The target was an addiction module toxin of the HicA family, from the Parcubacteria group.

Target sequence: MPRFGRKVFSGEETVKILVKHFGFETVKTKGSHVKCRKEVDGRRITTIVPQHKELAPGTFLSALDLAEVTKEKFLIVANKKRK

Starting antibody Fv, with each chain numbered sequentially: VH: DVQLQESGPSLVKPSQTLSLTCSVTGDSISSGRWSWIRKFPGNRLEYMGYVESGGDTEYNPSLKSRISITRDTSKNQYYLDLNSVTTEDTATYYCANLARFYWGQGTLVTVSA VL: DIVLTQSPATLSVTPGNSVSLSCRASQSVSGLLHWYQQKSHESPRLLIKYGDDLASGIPSRFRGRGRGTRFRLSINSVETEDFGMYFCQQMLSGLSTFGGGTKLEIK

Predicted complex (target, then binder):
């Protein structure tokens, strides 16, 4: 498959996409992690994204799982951003 | 159509508490992050702090001993209390939801003897 | 605290000429940087979202660029209504911060 479907995301890219496209806001940030949070029907959804230049696949997927964002939806939005 | 409107006194004496209200229409303040920002006469903007869902707050460290931001979700209003003001607190005060890019019109508060 | 340093502090320009305003962050803001215009006695007007997205209703002569710690706002062919203050703002930290501003004035 073309190289576009195999991109490794940085922590910074992941945070930007979550905030810009998935309704998250950052919470007090310290050290090498950014905590992102949103409210859905009175429930708080929280994820934590390490600020590595390349997120390991497991780390990336765990951040999305905690965000309740599927990889498929994330990639659709991320590909629009690269246009 | 979302609107934020500041209200309160335009003149406050030194050492008193500056109290402002932000009335929000067109959106509920029960979720999201609702902020106060001020602009000093020299055009410098300062982010003062916010209240968000559950009543949680975070304040600019420079104001932390003097500032309180609260809300009343039944009135869809949130509030700024700034204690022990001096003339250096003279500014235009804005309520805002920065994640949604909404700003109030601003209200000038002058602190003067 | 994330400090935003804007330069120049004042920029004098003849209408019709182009300008570029700079905003440098003390650390990366993950592209969560916005640009506002503020005229006297008005609320800030959003120009650019997320470093490079033109806000609704903003003329295409405004352009944002940048990532990481370095951001620029360009105005091609400045018009008389463009004079005023310009601020950058970061939204990465829980508390947002603003740059010191650039005043755009007629030469």
């Amino acid at each position: 498959m073309p190289r576009f479907g195999r991109k490794v995301f940085s922590g910074e890219e992941t945070v930007k996409i979550l905030v810009k496209h998935f309704g998250f806001e950052t919470v007090k940030t310290k050290g090498s992690h950014v905590k992102c949070r949103k409210e859905v029907d009175g429930r708080r959804i929280t994820t934590i994204v390490p600020q590595h230049k390349e997120l390991a696949p497991g780390t990336f997927l765990s951040a999305l799982d905690l965000a309740e964002v599927t990889k498929e939806k994330f990639l659709i939005v991320a590909n629009k951003k690269r246009k | 159509d979302v609107q934020l409107q500041e209200s309160g006194p335009s003149l406050v004496k030194p050492s008193q508490t500056l109290s402002l209200t932000c009335s929000v229409t067109g959106d509920s303040i029960s979720s999201g992050r609702w902020s106060w920002i001020r602009k000093f006469p020299g055009n410098r903007l300062e982010y003062m702090g916010y209240v968000e869902s559950g009543g949680d707050t975070e304040y600019n460290p420079s104001l932390k001993s003097r500032i309180s931001i609260t809300r009343d979700t039944s009135k869809n209003q949130y509030y700024l209390d700034l204690n022990s003001v001096t003339t250096e607190d003279t500014a235009t005060y804005y309520c805002a939801n920065l994640a949604r890019f909404y700003w109030g019109q601003g209200t000038l508060v002058t602190v003067s003897a | 605290d994330i400090v935003l340093t804007q330069s120049p502090a004042t920029l004098s320009v003849t209408p019709g000429n182009s300008v570029s305003l700079s905003c440098r962050a003390s650390q990366s803001v993950s592209g969560l940087l916005h640009w506002y215009q503020q005229k006297s006695h008005e609320s800030p007007r959003l120009l650019i979202k997320y470093g490079d997205d033109l806000a609704s209703g903003i003329p295409s002569r405004f352009r944002g660029r940048g990532r990481g710690t370095r951001f620029r706002l360009s105005i091609n062919s400045v018009e008389t209504e463009d004079f005023g203050m310009y601020f950058c703002q970061q939204m990465l930290s829980g508390l947002s911060t603003f740059g010191g501003g650039t005043k755009l004035e007629i030469k």

Nothing here was measured at the bench; every structure and outcome was a computed prediction.

## Mutant 1: light Ser30

The first replacement was light serine 30 to arginine, in CDR-L1, where the serine rested against the target's Glu12 and Val15. The mutant was predicted to bind far less tightly than the starting design, which remained the current lead. No reliable binding geometry emerged. Although arginine might have paired with Glu12, its long side chain may have been hard to accommodate.

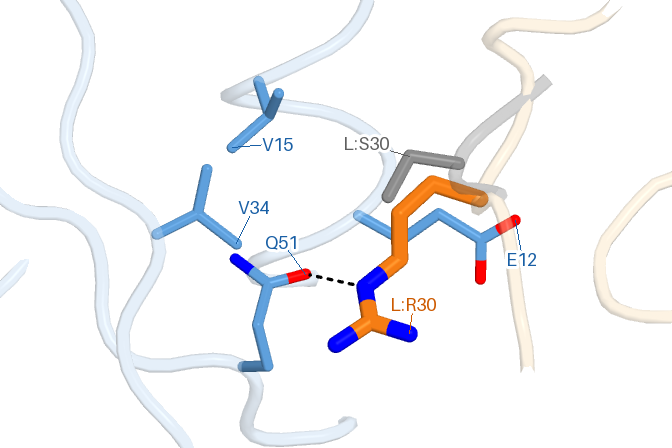
Light serine 30 (gray) to arginine (orange), with target Glu12, Val15, Val34 and Gln51 in blue. Only one of the repeated predictions is pictured each time, with dashes for its possible hydrogen bonds; only those that persist from model to model count as bonds in the text.

## Mutant 2: light Leu32

Light leucine 32 to valine shortened a CDR-L1 side chain lying against Lys16 and Val19 on a target helix. Swapped into the current lead, it severely impaired predicted binding. The complex could not be modelled with confidence. Valine is also hydrophobic, but it branches nearer the backbone and probably could not fill the same space.

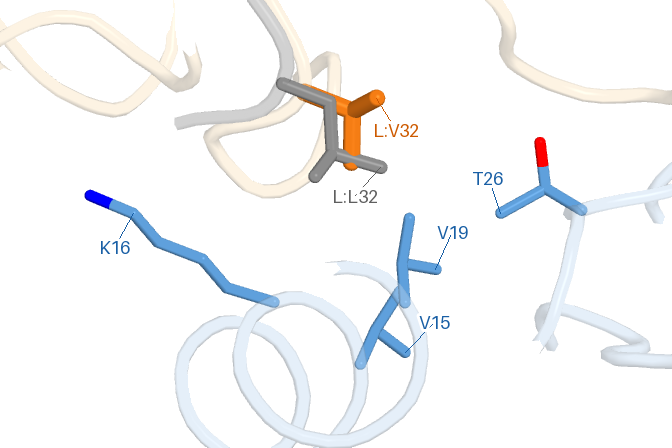
Light leucine 32 to valine, with target Val15, Lys16, Val19 and Thr26.

## Mutant 3: light Leu92

Light leucine 92 to phenylalanine altered a CDR-L3 residue that touched target Val34 and hydrogen-bonded through its backbone to target Thr26. When it was introduced, computed binding was about the same, and the leucine was kept. Phenylalanine preserved both contacts, while heavy Ser53 gained a hydrogen bond to target Arg44. The site apparently accepted either hydrophobic side chain.

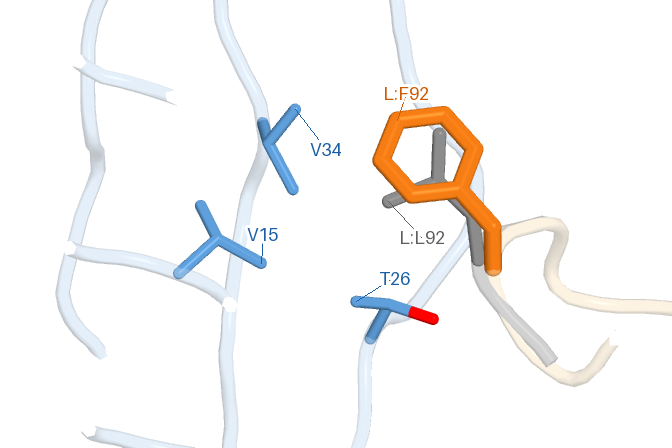
Light leucine 92 to phenylalanine, beside target Val15, Thr26 and Val34.

## Mutant 4: light Gly31

Light glycine 31 to tyrosine added a ring where CDR-L1 only grazed target Lys16. This mutant was expected to bind much less tightly than the current lead. Its placement on the target was uncertain. The loop may have lacked room for the ring, or needed a backbone shape that glycine adopts more easily.

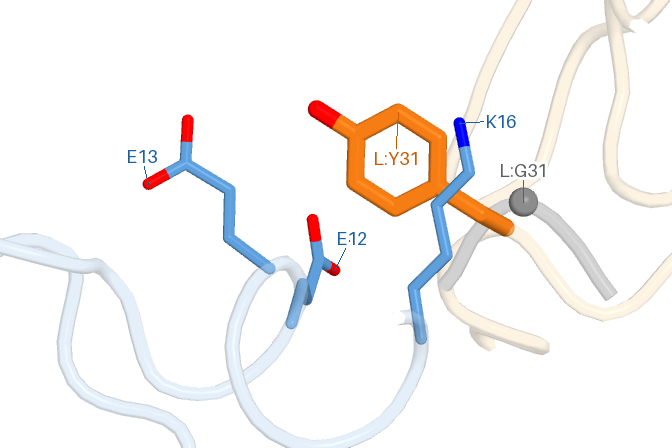
Light glycine 31 to tyrosine, near target Glu12, Glu13 and Lys16.

## Mutant 5: heavy Arg33; light Gly31, Tyr50 and Leu92

Heavy arginine 33 to glycine came with light glycine 31 to asparagine, light tyrosine 50 to serine and light leucine 92 to aspartate. The arginine had formed a salt bridge with target Glu25 and a hydrogen bond to the backbone of target Thr26. The light residues had touched the target's Lys16, Lys20, Thr26 and Val34.

Together, the replacements greatly impaired predicted binding and left no dependable model of the complex. Removing so much contact surface plausibly undermined both chains' hold, but no single replacement could be blamed.

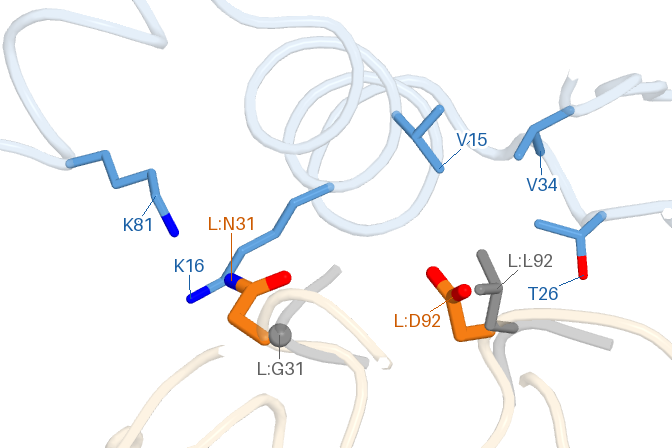
Light leucine 92 to aspartate and glycine 31 to asparagine, overlaid on the current lead's pose with target Val15, Lys16, Thr26 and Val34.

## Mutant 6: heavy Arg33

Heavy arginine 33 to lysine retained the positive charge of the CDR-H1 residue that engaged target Glu25 and Thr26. With this replacement, the complex was predicted to be tighter, and the mutant became the current lead.

Lysine kept the bond to the Thr26 backbone. In place of the salt bridge, it made a backbone hydrogen bond to Glu25 and packed against target Glu25 and Val27. Heavy Tyr50 gained a hydrogen bond to the backbone of target Lys28, and heavy Glu52 settled against target Val27 and Arg37, although heavy Ser53 lost its bond to target Glu39. The slimmer lysine probably let the heavy loops fit more closely.

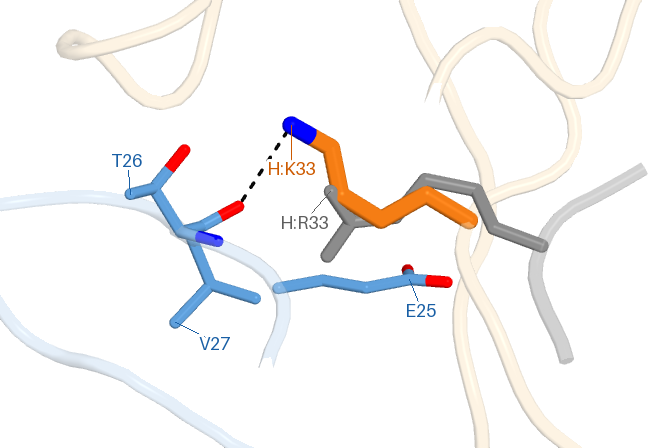
Heavy arginine 33 to lysine, with target Glu25, Thr26 and Val27.

## Mutant 7: heavy Gly32

Heavy glycine 32 to serine changed the neighbouring residue, which had only brushed target Glu25. The mutant was computed to bind more tightly than the current lead and took its place. Serine formed a hydrogen bond to Glu25, suggesting that a small hydroxyl could reach the carboxylate without disturbing its neighbours.

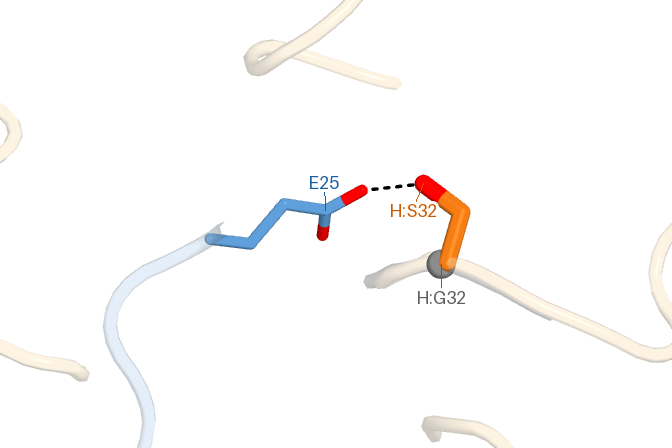
Heavy glycine 32 to serine, beside target Glu25.

## Mutant 8: heavy Ser30, Ser53 and Arg100; light Leu32

The heavy replacements were serine 30 to glutamate, serine 53 to glutamate and arginine 100 to proline, joined by light leucine 32 to asparagine. Heavy Ser30 and Arg100 had grazed target Glu39 and Glu25, respectively. Heavy Ser53 had hydrogen-bonded to target Arg44, and the leucine had covered target Lys16 and Val19.

Placed in the current lead, this set sharply reduced predicted binding. New contacts could not be assigned reliably. A polar asparagine against Val19, added acids near Glu39 or a proline reshaping CDR-H3 could each have contributed.

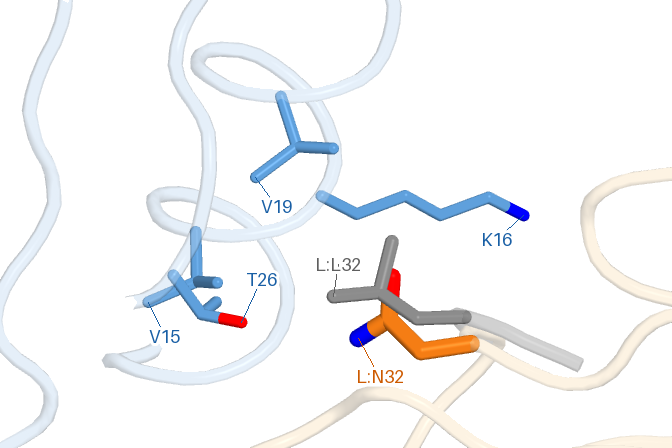
Light leucine 32 to asparagine, overlaid on the current lead's pose with target Val15, Lys16, Val19 and Thr26.

## Mutant 9: heavy Glu58; light Ser30, Met91 and Ser93

Heavy glutamate 58 to aspartate accompanied three light replacements: serine 30 to glycine, methionine 91 to threonine and serine 93 to threonine. The glutamate lay against target Lys28. Light Ser30 by now touched target Glu12 and hydrogen-bonded to target Gln51, while the backbones of light Met91 and Ser93 bonded to target Thr26.

When all four were introduced, the modelled complex was tighter, and it became the current lead. The Lys28 and Thr26 contacts persisted, whereas glycine only skimmed target Glu12 and Lys16. Light Tyr50 gained packing against target Val19, and light Asp52 formed a salt bridge with target Arg82. A small resettling of the light chain may have helped, though no replacement was tested alone.

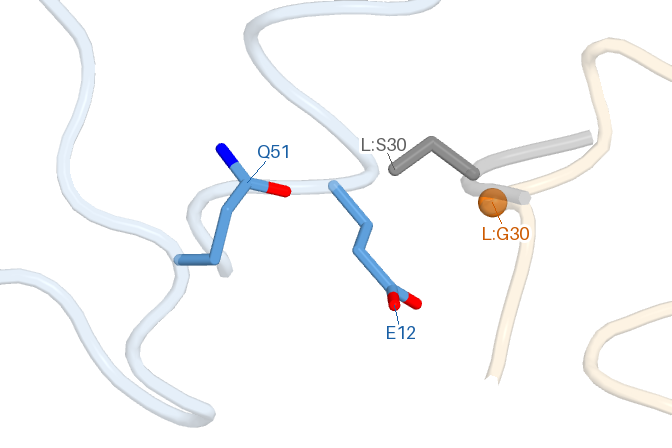
Light serine 30 to glycine, with target Glu12 and Gln51.

## Mutant 10: heavy Ser30, Ser32 and Glu52; light Asp53

This mutant combined heavy serine 30 to threonine, heavy serine 32 to arginine, heavy glutamate 52 to tyrosine and light aspartate 53 to glutamate. Heavy Ser30 had brushed target Glu39, and heavy Ser32 had bonded to target Glu25. Heavy Glu52 had formed salt bridges with target Arg37 and Arg44, as had light Asp53 with target Lys20 and Arg82.

It was predicted to bind far less tightly than the current lead. Threonine made no steady contact, and arginine scarcely reached Glu25. Tyrosine packed against target Val27, Arg37 and Arg44 without pairing charges, and the new glutamate held only Lys20. Heavy Lys33 and light Tyr50 also lost packing. The missing polar bonds probably outweighed new contacts elsewhere with target Val15 and Glu39.

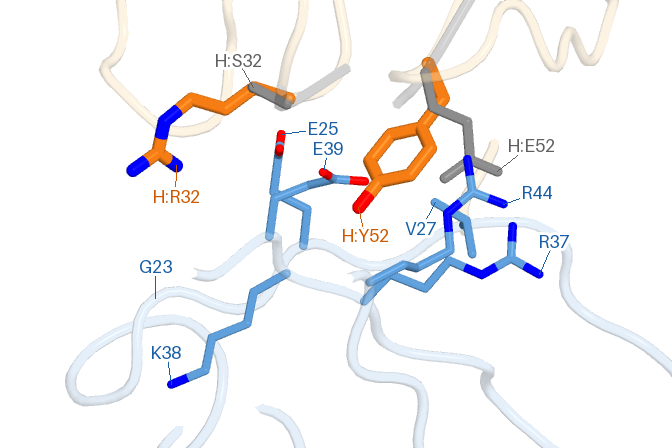
Heavy glutamate 52 to tyrosine and serine 32 to arginine, with target Glu25, Val27, Arg37, Glu39 and Arg44.

## Mutant 11: heavy Ser32; light Leu32, Asp53 and Leu92

Heavy serine 32 to leucine was combined with light leucine 32 to phenylalanine, light aspartate 53 to serine and light leucine 92 to glutamine. In that order, the old residues had contacted the target at Glu25, at Lys16 and Val19, at Lys20 and Arg82, and at Thr26 and Val34.

Swapped into the current lead, these severely impaired computed binding. No trustworthy arrangement of the complex was found. Losing a hydroxyl and a charge while reshaping hydrophobic contacts may have been too disruptive.

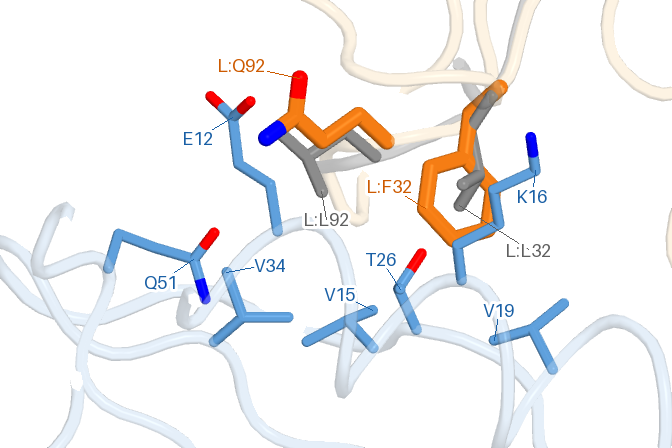
Light leucine 32 to phenylalanine and leucine 92 to glutamine, near target Val15, Lys16, Val19, Thr26 and Val34.

## Mutant 12: heavy Asp58; light Leu32, Tyr50 and Asp53

Heavy aspartate 58 to threonine came with light leucine 32 to methionine, light tyrosine 50 to phenylalanine and light aspartate 53 to serine. Heavy Asp58 had touched target Lys28. The leucine and tyrosine had covered target Lys16, Val19 and Lys20, and light Asp53 had paired with target Lys20 and Arg82.

With these introduced, the predicted complex was much weaker. Threonine, methionine and phenylalanine kept or extended the packing, but serine offered only a hydrogen bond to Lys20. Heavy Lys33 lost packing against target Val27, while target Arg37 lost its packing with heavy Glu52 and its salt bridge with heavy Asp56. Extra hydrophobic contact apparently could not make up for lost charge pairs.

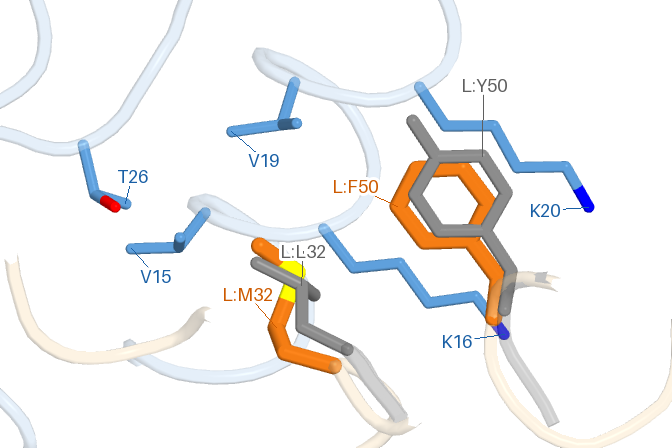
Light leucine 32 to methionine and tyrosine 50 to phenylalanine, with target Val15, Lys16, Val19 and Lys20.

## Mutant 13: heavy Ser32

Heavy serine 32 to glutamate altered the residue hydrogen-bonded to target Glu25. The mutant was expected to bind less tightly than the current lead. The new carboxylate sat close to Glu25, so repulsion had probably replaced attraction. The salt bridge between light Asp52 and target Arg82 also disappeared.

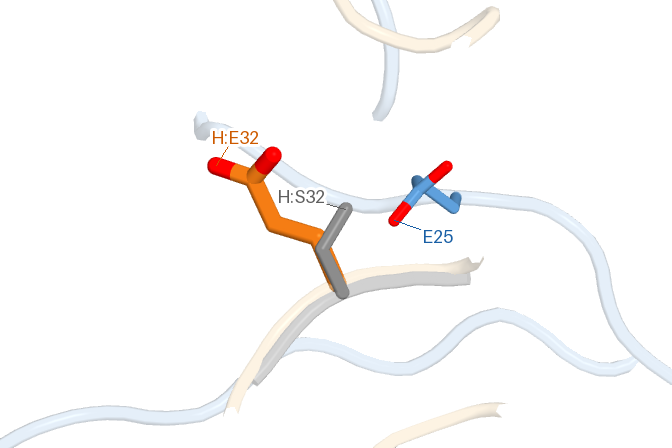
Heavy serine 32 to glutamate, beside target Glu25.

## Mutant 14: light Gly30

Light glycine 30 to lysine added a positive side chain where the loop skimmed target Glu12 and Lys16. In the current lead, it greatly impaired predicted binding. Lysine lay against Glu12 without forming a salt bridge. Heavy Lys33 lost its packing against target Glu25 and Val27, and light Asp52 its bridge to target Arg82. As with arginine earlier, a long positive residue seemed to unsettle the fit, perhaps through bulk or proximity to Lys16.

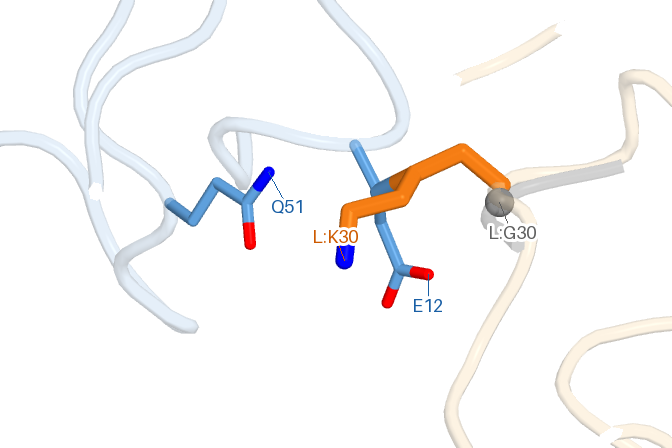
Light glycine 30 to lysine, with target Glu12 and Gln51.

## Mutant 15: heavy Ser31

Heavy serine 31 to alanine removed the hydroxyl from a residue resting on target Glu39. When it was introduced, modelled binding was essentially unchanged, and the serine stayed. Alanine made the same contact, implying that the hydroxyl contributed little.

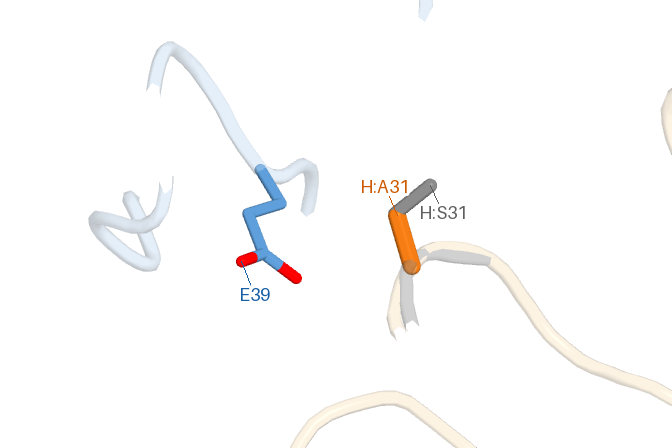
Heavy serine 31 to alanine, beside target Glu39.

## Mutant 16: heavy Asp56; light Leu32, Tyr50 and Asp53

Heavy aspartate 56 to tyrosine joined light leucine 32 to threonine, light tyrosine 50 to glutamine and light aspartate 53 to asparagine. Heavy Asp56 had formed salt bridges with target Arg37 and Arg44, and the light residues had engaged target Lys16, Val19, Lys20 and Arg82.

The mutant was predicted to bind far less tightly than the current lead and could not be positioned confidently. Neutralizing both acids while shrinking the hydrophobic surface against the helix was a likely cause.

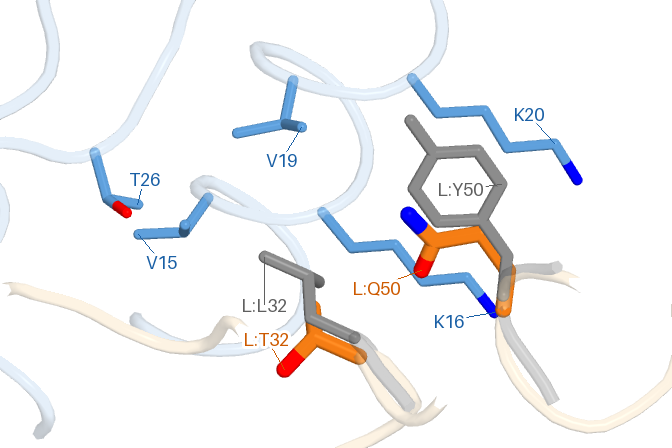
Light leucine 32 to threonine and tyrosine 50 to glutamine, overlaid on the current lead's pose with target Val15, Lys16, Val19 and Lys20.

## The final design

Mutant 9 was the best overall. It carried heavy glycine 32 to serine, arginine 33 to lysine and glutamate 58 to aspartate, plus light serine 30 to glycine, methionine 91 to threonine and serine 93 to threonine. Its predicted binding was far better than the starting design's, with moderate confidence in the modelled interface.

Final sequence: VH: DVQLQESGPSLVKPSQTLSLTCSVTGDSISSSKWSWIRKFPGNRLEYMGYVESGGDTDYNPSLKSRISITRDTSKNQYYLDLNSVTTEDTATYYCANLARFYWGQGTLVTVSA VL: DIVLTQSPATLSVTPGNSVSLSCRASQSVGGLLHWYQQKSHESPRLLIKYGDDLASGIPSRFRGRGRGTRFRLSINSVETEDFGMYFCQQTLTGLSTFGGGTKLEIK

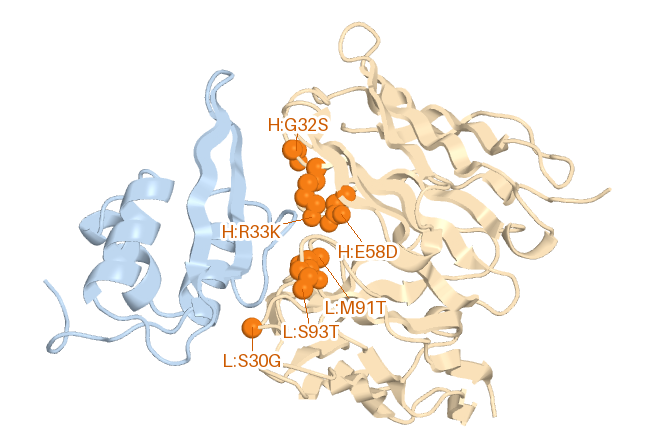
The final complex, with the target pale blue, the antibody pale orange and side chains that differ from the start as orange spheres.

## What the predictions favored

At the target's Glu25 to Lys28 loop, the predictions favored a small hydrogen-bond donor at heavy 32 and lysine over arginine at heavy 33. These were the only gains traced to single replacements. Light 91 to 93 held target Thr26 through their backbones, and light 92 accepted leucine or phenylalanine against target Val34.

The target's basic patches were best matched by acids: heavy Glu52 and Asp56 facing Arg37 and Arg44, light Asp53 facing Lys20 and Arg82, and light Asp52 also facing Arg82. That preference rested on modelled contacts and combined replacements, so individual contributions remained uncertain. Along the target helix, the favored design kept light Leu32 and Tyr50 against Val19, with glycines at light 30 and 31.

The predictions argued against long positive side chains at light 30, a bulky ring at light 31, shortening light Leu32, an acid at heavy 32, and giving up salt bridges for extra packing.